Target, a DUF3224 domain-containing protein from Sphaerobolus stellatus: MSSTSIKGTISSDPFGSSPTARFIFVMNGKPNGTFVANNNVALTPFKSTSALFTYDEEAALGGTNAYSGTIGAGKFSVTLEDNSTLTADIVGGPADSQSISGSGNWQFALSPH

Starting antibody Fv: VH: QVQLVQSGAEVKKPGSSVKVSCKASGGIISNIDLSWVRQAPGQGLEWMGWILRSFGRINYAQKFQGRVIITADESSNTAYMELNSLKSEDTAVYYCAKLKVFANLEIERIVTQTPVIWGQGTMVTVSS VL: DIVLTQTPLSLPVSLGDQASISCRSSQSVVSSNGKTYVHWYLQKPGQSPKLLIYKTSNRASGVPDRFSGSGSGTDFTLKISRVEAEDLGVYFCSQADPNGVITFGAGTKLELK

Modelled complex:
Amino acid sequence: MSSTSIKGTISSDPFGSSPTARFIFVMNGKPNGTFVANNNVALTPFKSTSALFTYDEEAALGGTNAYSGTIGAGKFSVTLEDNSTLTADIVGGPADSQSISGSGNWQFALSPH
Amino acid sequence: QVQLVQSGAEVKKPGSSVKVSCKASGGIISNIDLSWVRQAPGQGLEWMGWILRSFGRINYAQKFQGRVIITADESSNTAYMELNSLKSEDTAVYYCAKLKVFANLEIERIVTQTPVIWGQGTMVTVSS
Amino acid sequence: DIVLTQTPLSLPVSLGDQASISCRSSQSVVSSNGKTYVHWYLQKPGQSPKLLIYKTSNRASGVPDRFSGSGSGTDFTLKISRVEAEDLGVYFCSQADPNGVITFGAGTKLELK
Repeated sequence: MSSTSIKGTISSDPFGSSPTARFIFVMNGKPNGTFVANNNVALTPFKSTSALFTYDEEAALGGTNAYSGTIGAGKFSVTLEDNSTLTADIVGGPADSQSISGSGNWQFALSPH
Repeated sequence: QVQLVQSGAEVKKPGSSVKVSCKASGGIISNIDLSWVRQAPGQGLEWMGWILRSFGRINYAQKFQGRVIITADESSNTAYMELNSLKSEDTAVYYCAKLKVFANLEIERIVTQTPVIWGQGTMVTVSS
Repeated sequence: DIVLTQTPLSLPVSLGDQASISCRSSQSVVSSNGKTYVHWYLQKPGQSPKLLIYKTSNRASGVPDRFSGSGSGTDFTLKISRVEAEDLGVYFCSQADPNGVITFGAGTKLELK
């Protein structure tokens, strides 16, 4: 029931004209976190300034996270191992929706509790 | 899924050092929050320290401060724990373990953390 | 450091029995959300520990529902509603303090009578 969303940007890394398997999600503002991901196959370049990271109550953020989902037809949607999600309306990407999977890692500067 | 494979058993003399390796597969070691835990024969679990690569932090248990060094080598995808000035009471199985960290992102605080994937363990015997 | 005291240290049972294992912390560790957390592991003979319960009451993936965890403040309990042969071994509780120092209880050996 309780979920929290954090806005950010997402893009192929590097963003350009050539397909790449790497993409990065960067949180807007607080907290300053990034998710650096490698998809199992290269993807048509894409980006969004309106991506959302959605998680329940407390995020499980340590280390590498596998994900699976879809990209294409102007949409990006993946679910991480802990059932958190990254979603966006995107510019670019495949014309038709297709499956994606891969893994990524979080990077944060967080204080102890 | 990440797997952690540790180096083989070692026999050491008091006063020497040991360096136990922990090689990751199914993941990149520099992306793994990793803890070291030991277990003396017939005894419980004792935390030694962790490296939280996703948070840029490292911490050692007070008991081991000054004797333990936890490092990682990206090129070999391997983490290491080095324990110096060995004593007979350091005889134990040494484990590396991937940590899961729980955080409240709204207030930027770590809430708790727990080992979730363990290596097979490395027996280190310290005897004269 | 926080000390976790488990009782009993040895728990002889018959298969089919209910089992209850206590973990008491030397002081309350209140997280940023006002809650206290303990984690539970099972170590079977010759194996590495395996996570059973995290954040006091949440079963890890693949853990049967005969395992339940509860507690608050300084007193925490792991219950097994009907002990099976694969449940035998040593149970540990753990906690992380505000600085991320991890401590374990001494263990409870669940064994056949």

All structures and binding effects described here were predicted by computation, not measured.

## Round 1: H:D33V

H:D33, in CDR-H1, rested against target G62. (H: and L: mark the heavy and light chains, each numbered sequentially; target residues have no prefix.) With H:D33V, predicted affinity fell. No reliable pose emerged, so the cause remained unclear.

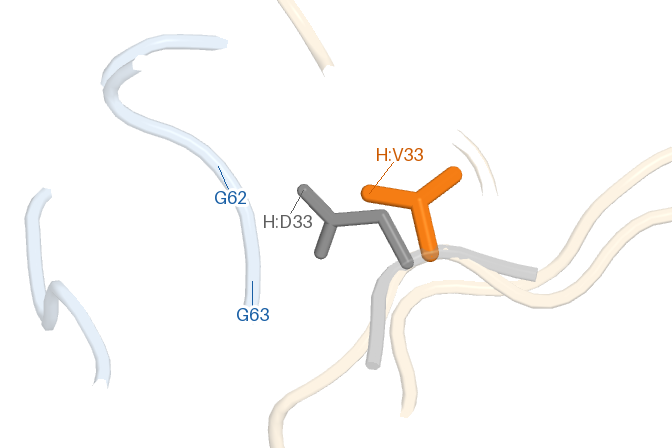
H:D33V near G62 and G63, with the old side chain gray, the new one orange and target residues blue. Each close-up shows one of several predicted models, with close polar atoms joined by dashes; only those that persist from model to model count as bonds in the text.

## Round 2: H:F55N, H:R109Q

H:F55 in CDR-H2 packed against L61, F108 and L110, and H:R109 in CDR-H3 against H113. Mutating both brought a predicted loss. The complex could not be modelled confidently, but removing a ring from a hydrophobic patch was a plausible cause.

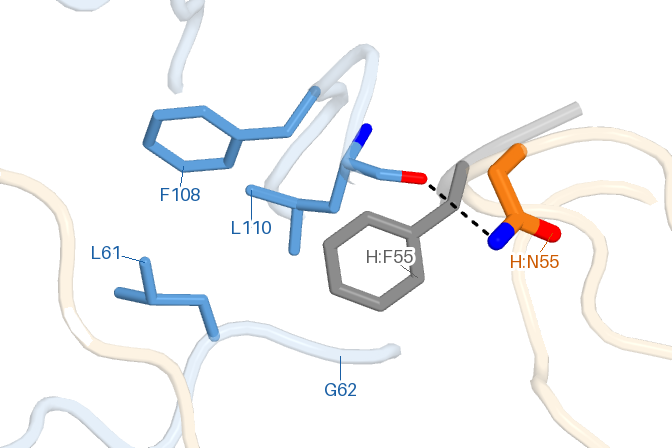
H:F55N with L61, G62, F108 and L110.

## Round 3: H:I28S, H:F102Y, H:Q113L, L:V29I

Of these four positions, only H:F102 in CDR-H3 had a steady contact, with A60. Predicted affinity rose sharply, and this design became the baseline.

H:Y102 lay along E58, A59 and A60, while the other new residues made no lasting contact. Hydrogen bonds appeared from H:N31 to T64, the H:R53 backbone to Q107, and H:S54 to the G63 backbone, although H:A103 and H:L105 lost contacts. Tyrosine, a ring with a polar tip, may have suited this partly polar loop, but its contribution was not isolated.

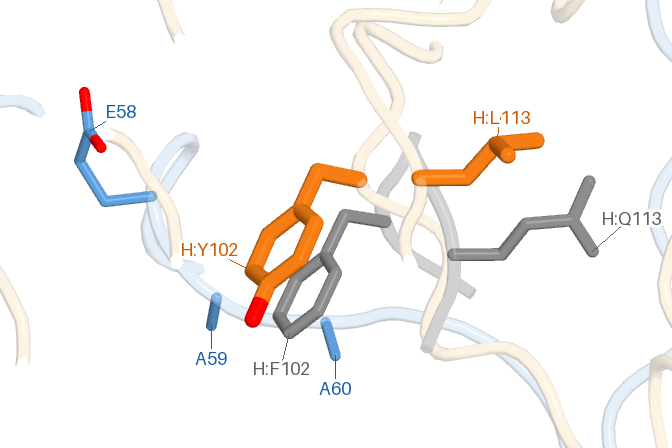
H:F102Y and H:Q113L with E58, A59 and A60.

## Round 4: H:V101A, H:I110L

In CDR-H3, H:V101 shared a backbone hydrogen bond with L61, and H:I110 packed against target L110. The pair produced a large predicted loss. H:A101 kept the bond, but H:L110 only grazed its partner, and H:F55 lost contact with L61 and G62. The original β-branched side chains may have braced the loop for close packing.

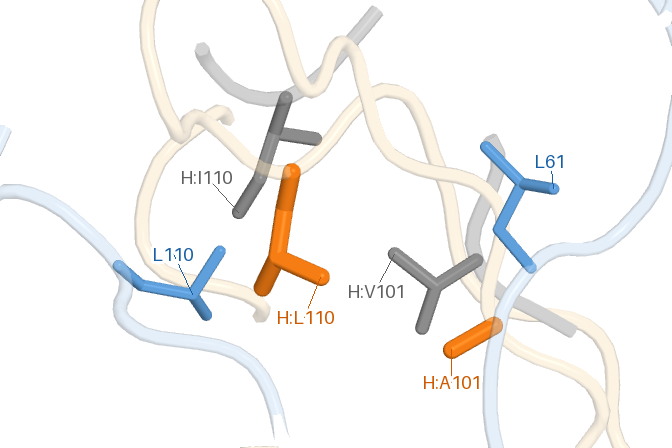
H:V101A and H:I110L with target L61 and L110.

## Round 5: H:N104K

H:N104 in CDR-H3 lightly touched Y55 and E57. Lysine gave a predicted gain and joined the baseline. Its own contacts stayed slight, but H:E106 gained a hydrogen bond to Y55 and H:E108 reached A109, while a few contacts, including the L:N33 bond to E58, disappeared. A positive charge near acidic E57 and E58 probably helped, since electrostatic attraction does not require close packing.

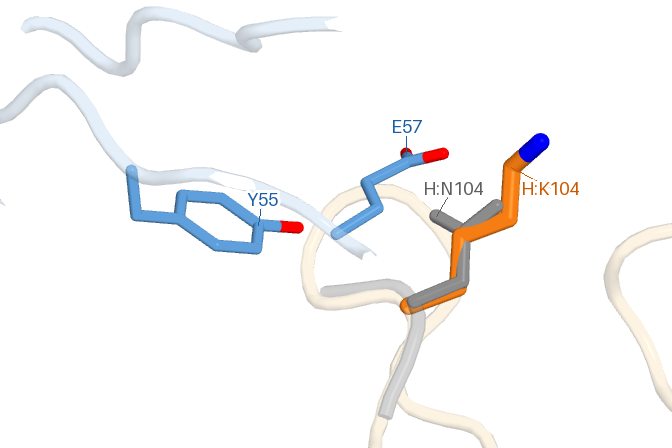
H:N104K with Y55 and E57.

## Round 6: H:F55Y, H:Y102L, H:R109E, L:N33Y

H:F55 sat on the hydrophobic patch, H:Y102 covered E58 to A60, H:R109 packed against H113 and bonded to its backbone, and L:N33 in CDR-L1 brushed E58. Predicted affinity fell steeply.

H:Y55 traded packing on L61 for a hydrogen bond to its backbone. H:L102 and L:Y33 both met E57, and H:E109 had no stable partner. The packing given up around L61, A60 and H113 likely outweighed the new contacts.

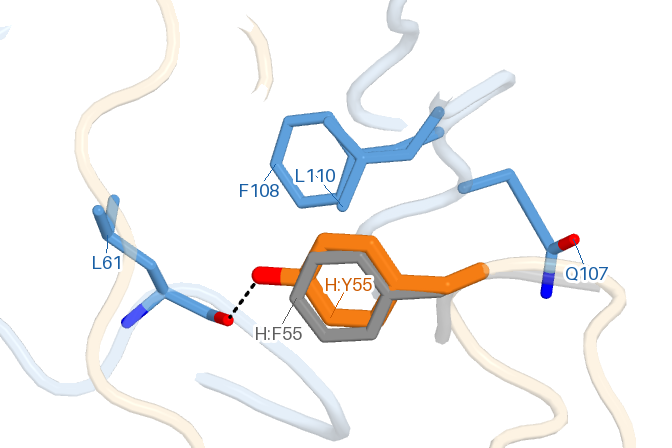
H:F55Y with L61, Q107, F108 and L110.

## Round 7: H:N31W, H:S54I, H:F55N, H:Y102D

H:N31 in CDR-H1 hydrogen-bonded to T64 and N105. H:S54 in CDR-H2 lay against G62 and bonded to the G63 and F108 backbones, while H:F55 and H:Y102 packed as before. A large predicted loss followed, with no dependable pose. Removing two rings and enlarging two small polar residues could each have contributed.

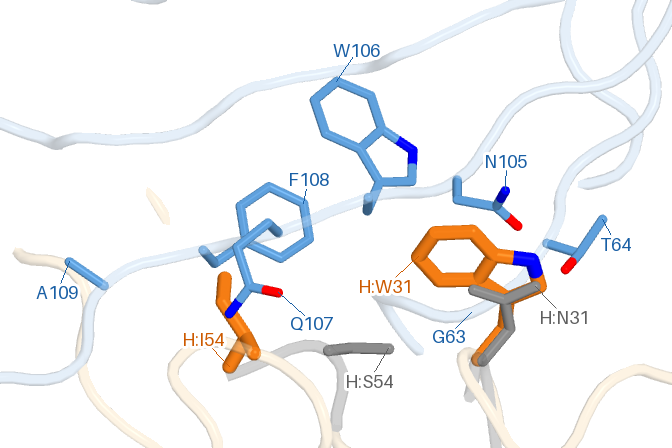
H:S54I and H:N31W laid onto the earlier design's pose, with G63, T64 and N105 to A109.

## Round 8: H:T114V

H:T114 in CDR-H3 had no steady target contact. Replacing its hydroxyl with a methyl group lowered predicted affinity. The pose shifted: H:K100 gained a salt bridge to E81, but H:N31 and H:R53 lost their hydrogen bonds. The effect was presumably indirect, perhaps through loop shape.

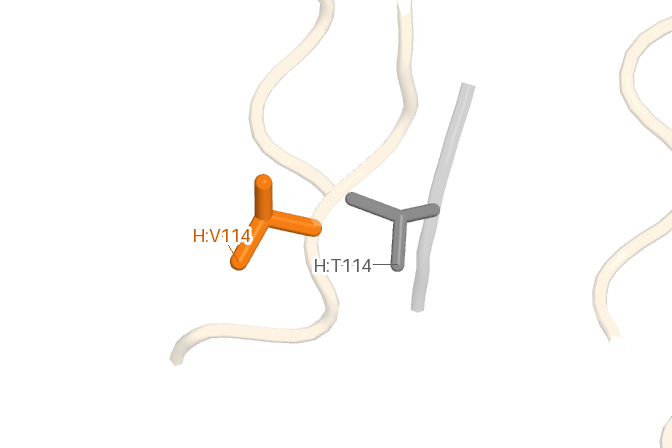
H:T114V, with no target residue near enough to draw.

## Round 9: H:Y102I, H:E106D, H:I110A, L:Y37V

H:Y102 covered E58 to A60, H:E106 bonded to Y55 near the like-charged E57, H:I110 touched target L110, and L:Y37 grazed E58. Together the mutations caused a large predicted loss. No trustworthy pose remained. All four side chains had shrunk, so lost reach and packing were possible causes.

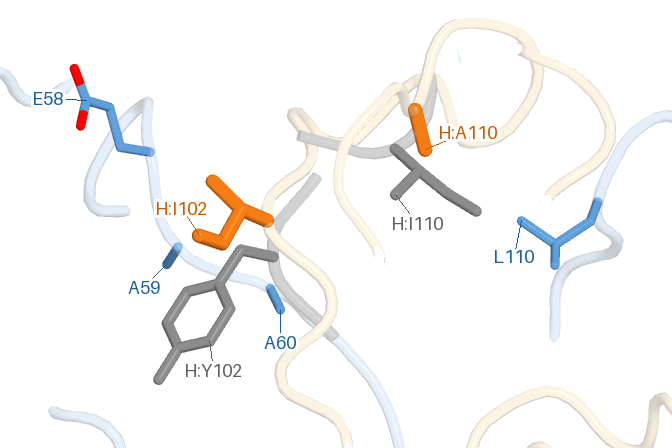
H:Y102I and H:I110A with target E58, A59, A60 and L110.

## Round 10: H:S54L

H:S54 nestled against G62 and bonded to the backbones of G63 and F108. With leucine there, predicted affinity fell far below the baseline. The binder could not be placed with confidence. Leucine lacks serine's hydrogen-bonding hydroxyl and was probably too bulky so near the target's main chain.

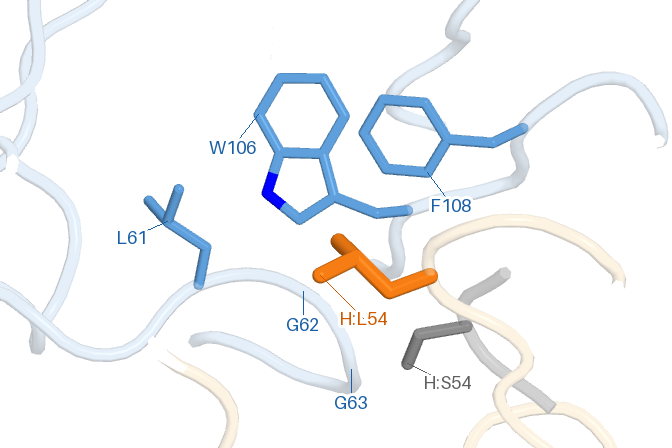
H:S54L with L61, G62, G63, W106 and F108.

## Round 11: H:L105G, L:K55R

H:L105 in CDR-H3 sat among I6, P31, Y55, L61 and F108, and L:K55 in CDR-L2 formed a salt bridge with E58. The result was a large predicted loss, and the pose became uncertain. Arginine kept the charge, whereas glycine removed a hydrophobic anchor, making it the likelier cause, though neither was tested alone.

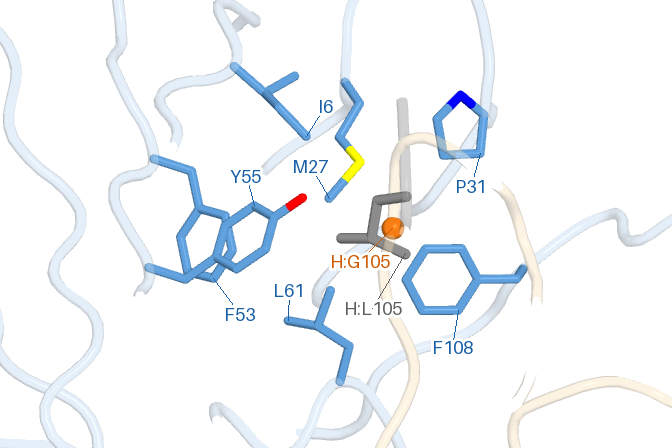
H:L105G with I6, M27, P31, F53, Y55, L61 and F108.

## Round 12: H:E106K, H:E108D

In CDR-H3, H:E106 bonded to Y55, while H:E108 spanned K30, P31 and A109 to S111 and bonded to the N32 backbone. Predicted affinity dropped sharply. H:K106 touched T4 without the Y55 bond, and H:D108 held only L110 and S111. The lost bond and aspartate's shorter reach apparently outweighed any relief of repulsion near E57.

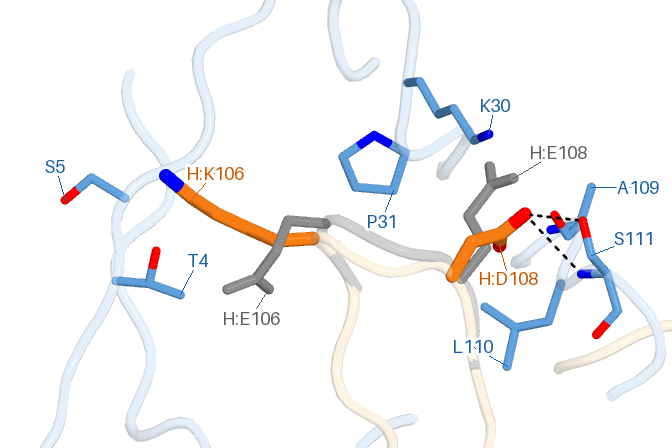
H:E108D and H:E106K with T4, K30, P31 and A109 to S111.

## Round 13: H:S54G, H:L105W, H:R109I, H:I110V

H:S54 adjoined G62 and G63, H:L105 filled its hydrophobic pocket, and H:R109 and H:I110 touched target H113 and L110, respectively. The predicted loss was large, and no convincing pose was found. Tryptophan may have overfilled the pocket, and glycine, like leucine earlier, could not replace serine's hydroxyl.

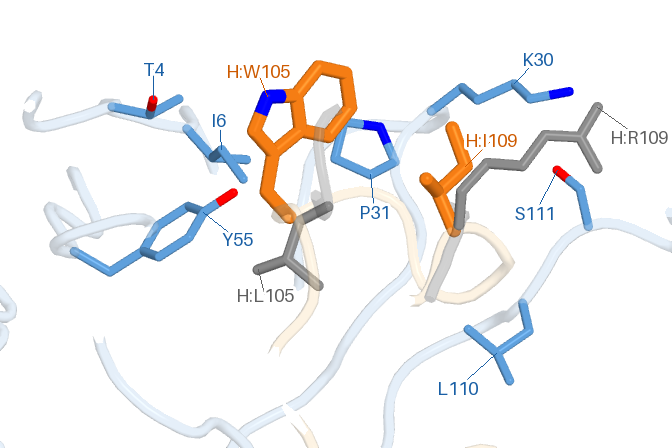
H:L105W and H:R109I laid onto the earlier design's pose, with target I6, P31, Y55, L110 and S111.

## Round 14: L:Y37H

L:Y37 in CDR-L1 made only glancing contact with E58. Histidine brought a large predicted loss. It too grazed E58, but the pose moved, and H:N31 and H:R53 lost hydrogen bonds as CDR-H3 gained contacts. The local contact did not explain the loss; tyrosine may have supported neighbouring loops.

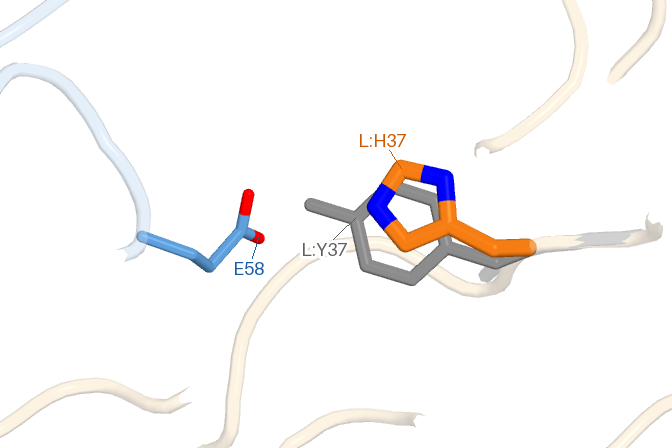
L:Y37H with E58, the old binder laid onto the new pose.

## Round 15: H:V116D, L:G100N

Neither H:V116 in CDR-H3 nor L:G100 in CDR-L3 touched the target consistently. Predicted affinity rose, and both mutations were kept.

The new residues also lacked steady contacts. Elsewhere, H:F55 regained G62, H:E106 regained T4 and no longer sat close to E57, and H:R57 bonded to the S111 backbone, while H:N31 lost T64 and H:L105 lost I6. A subtle loop adjustment was possible, but the contacts gave no clear explanation.

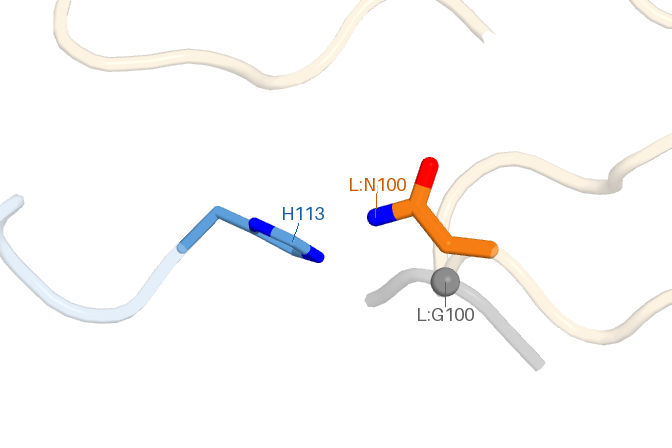
L:G100N with target H113.

## The final design and its lessons

The best design carried H:I28S, H:F102Y, H:N104K, H:Q113L, H:V116D, L:V29I and L:G100N, for a large predicted gain over the start.

Final sequence: VH: QVQLVQSGAEVKKPGSSVKVSCKASGGSISNIDLSWVRQAPGQGLEWMGWILRSFGRINYAQKFQGRVIITADESSNTAYMELNSLKSEDTAVYYCAKLKVYAKLEIERIVTLTPDIWGQGTMVTVSS VL: DIVLTQTPLSLPVSLGDQASISCRSSQSIVSSNGKTYVHWYLQKPGQSPKLLIYKTSNRASGVPDRFSGSGSGTDFTLKISRVEAEDLGVYFCSQADPNNVITFGAGTKLELK

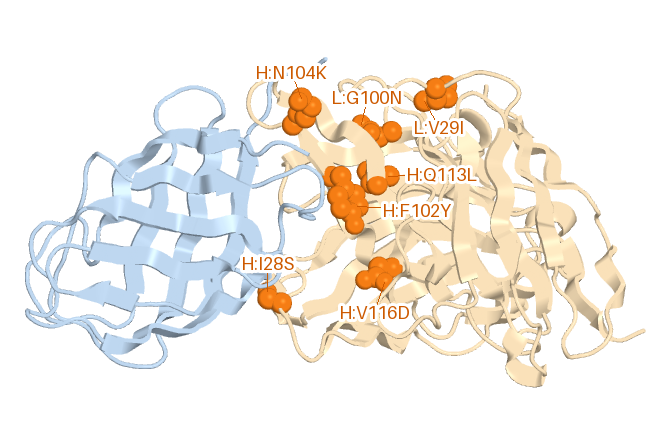
The final complex, with the target pale blue, the binder pale orange and side chains that differ from the start as orange spheres.

The predictions favored a hydrophobic centre: leucine at H:105 against F53, Y55, L61 and F108, and phenylalanine at H:55 against L61, F108 and L110. Around it, they favored a small hydrogen-bonding serine at H:54, tyrosine at H:102 along E58 to A60, asparagine at H:31 by N105, and long glutamates at H:106 and H:108. Lysines at H:104, L:35 and L:55 complemented the acidic E57 and E58 region. Many of these preferences rested on grouped mutations or on contacts alone.

Single mutations argued against leucine at H:54, valine at H:33 or H:114, and histidine at L:37, so even residues with little contact mattered. More tentatively, the predictions favored keeping the rings at H:55 and H:102, leaving the glutamates unshortened, and avoiding anything much smaller or larger than leucine at H:105.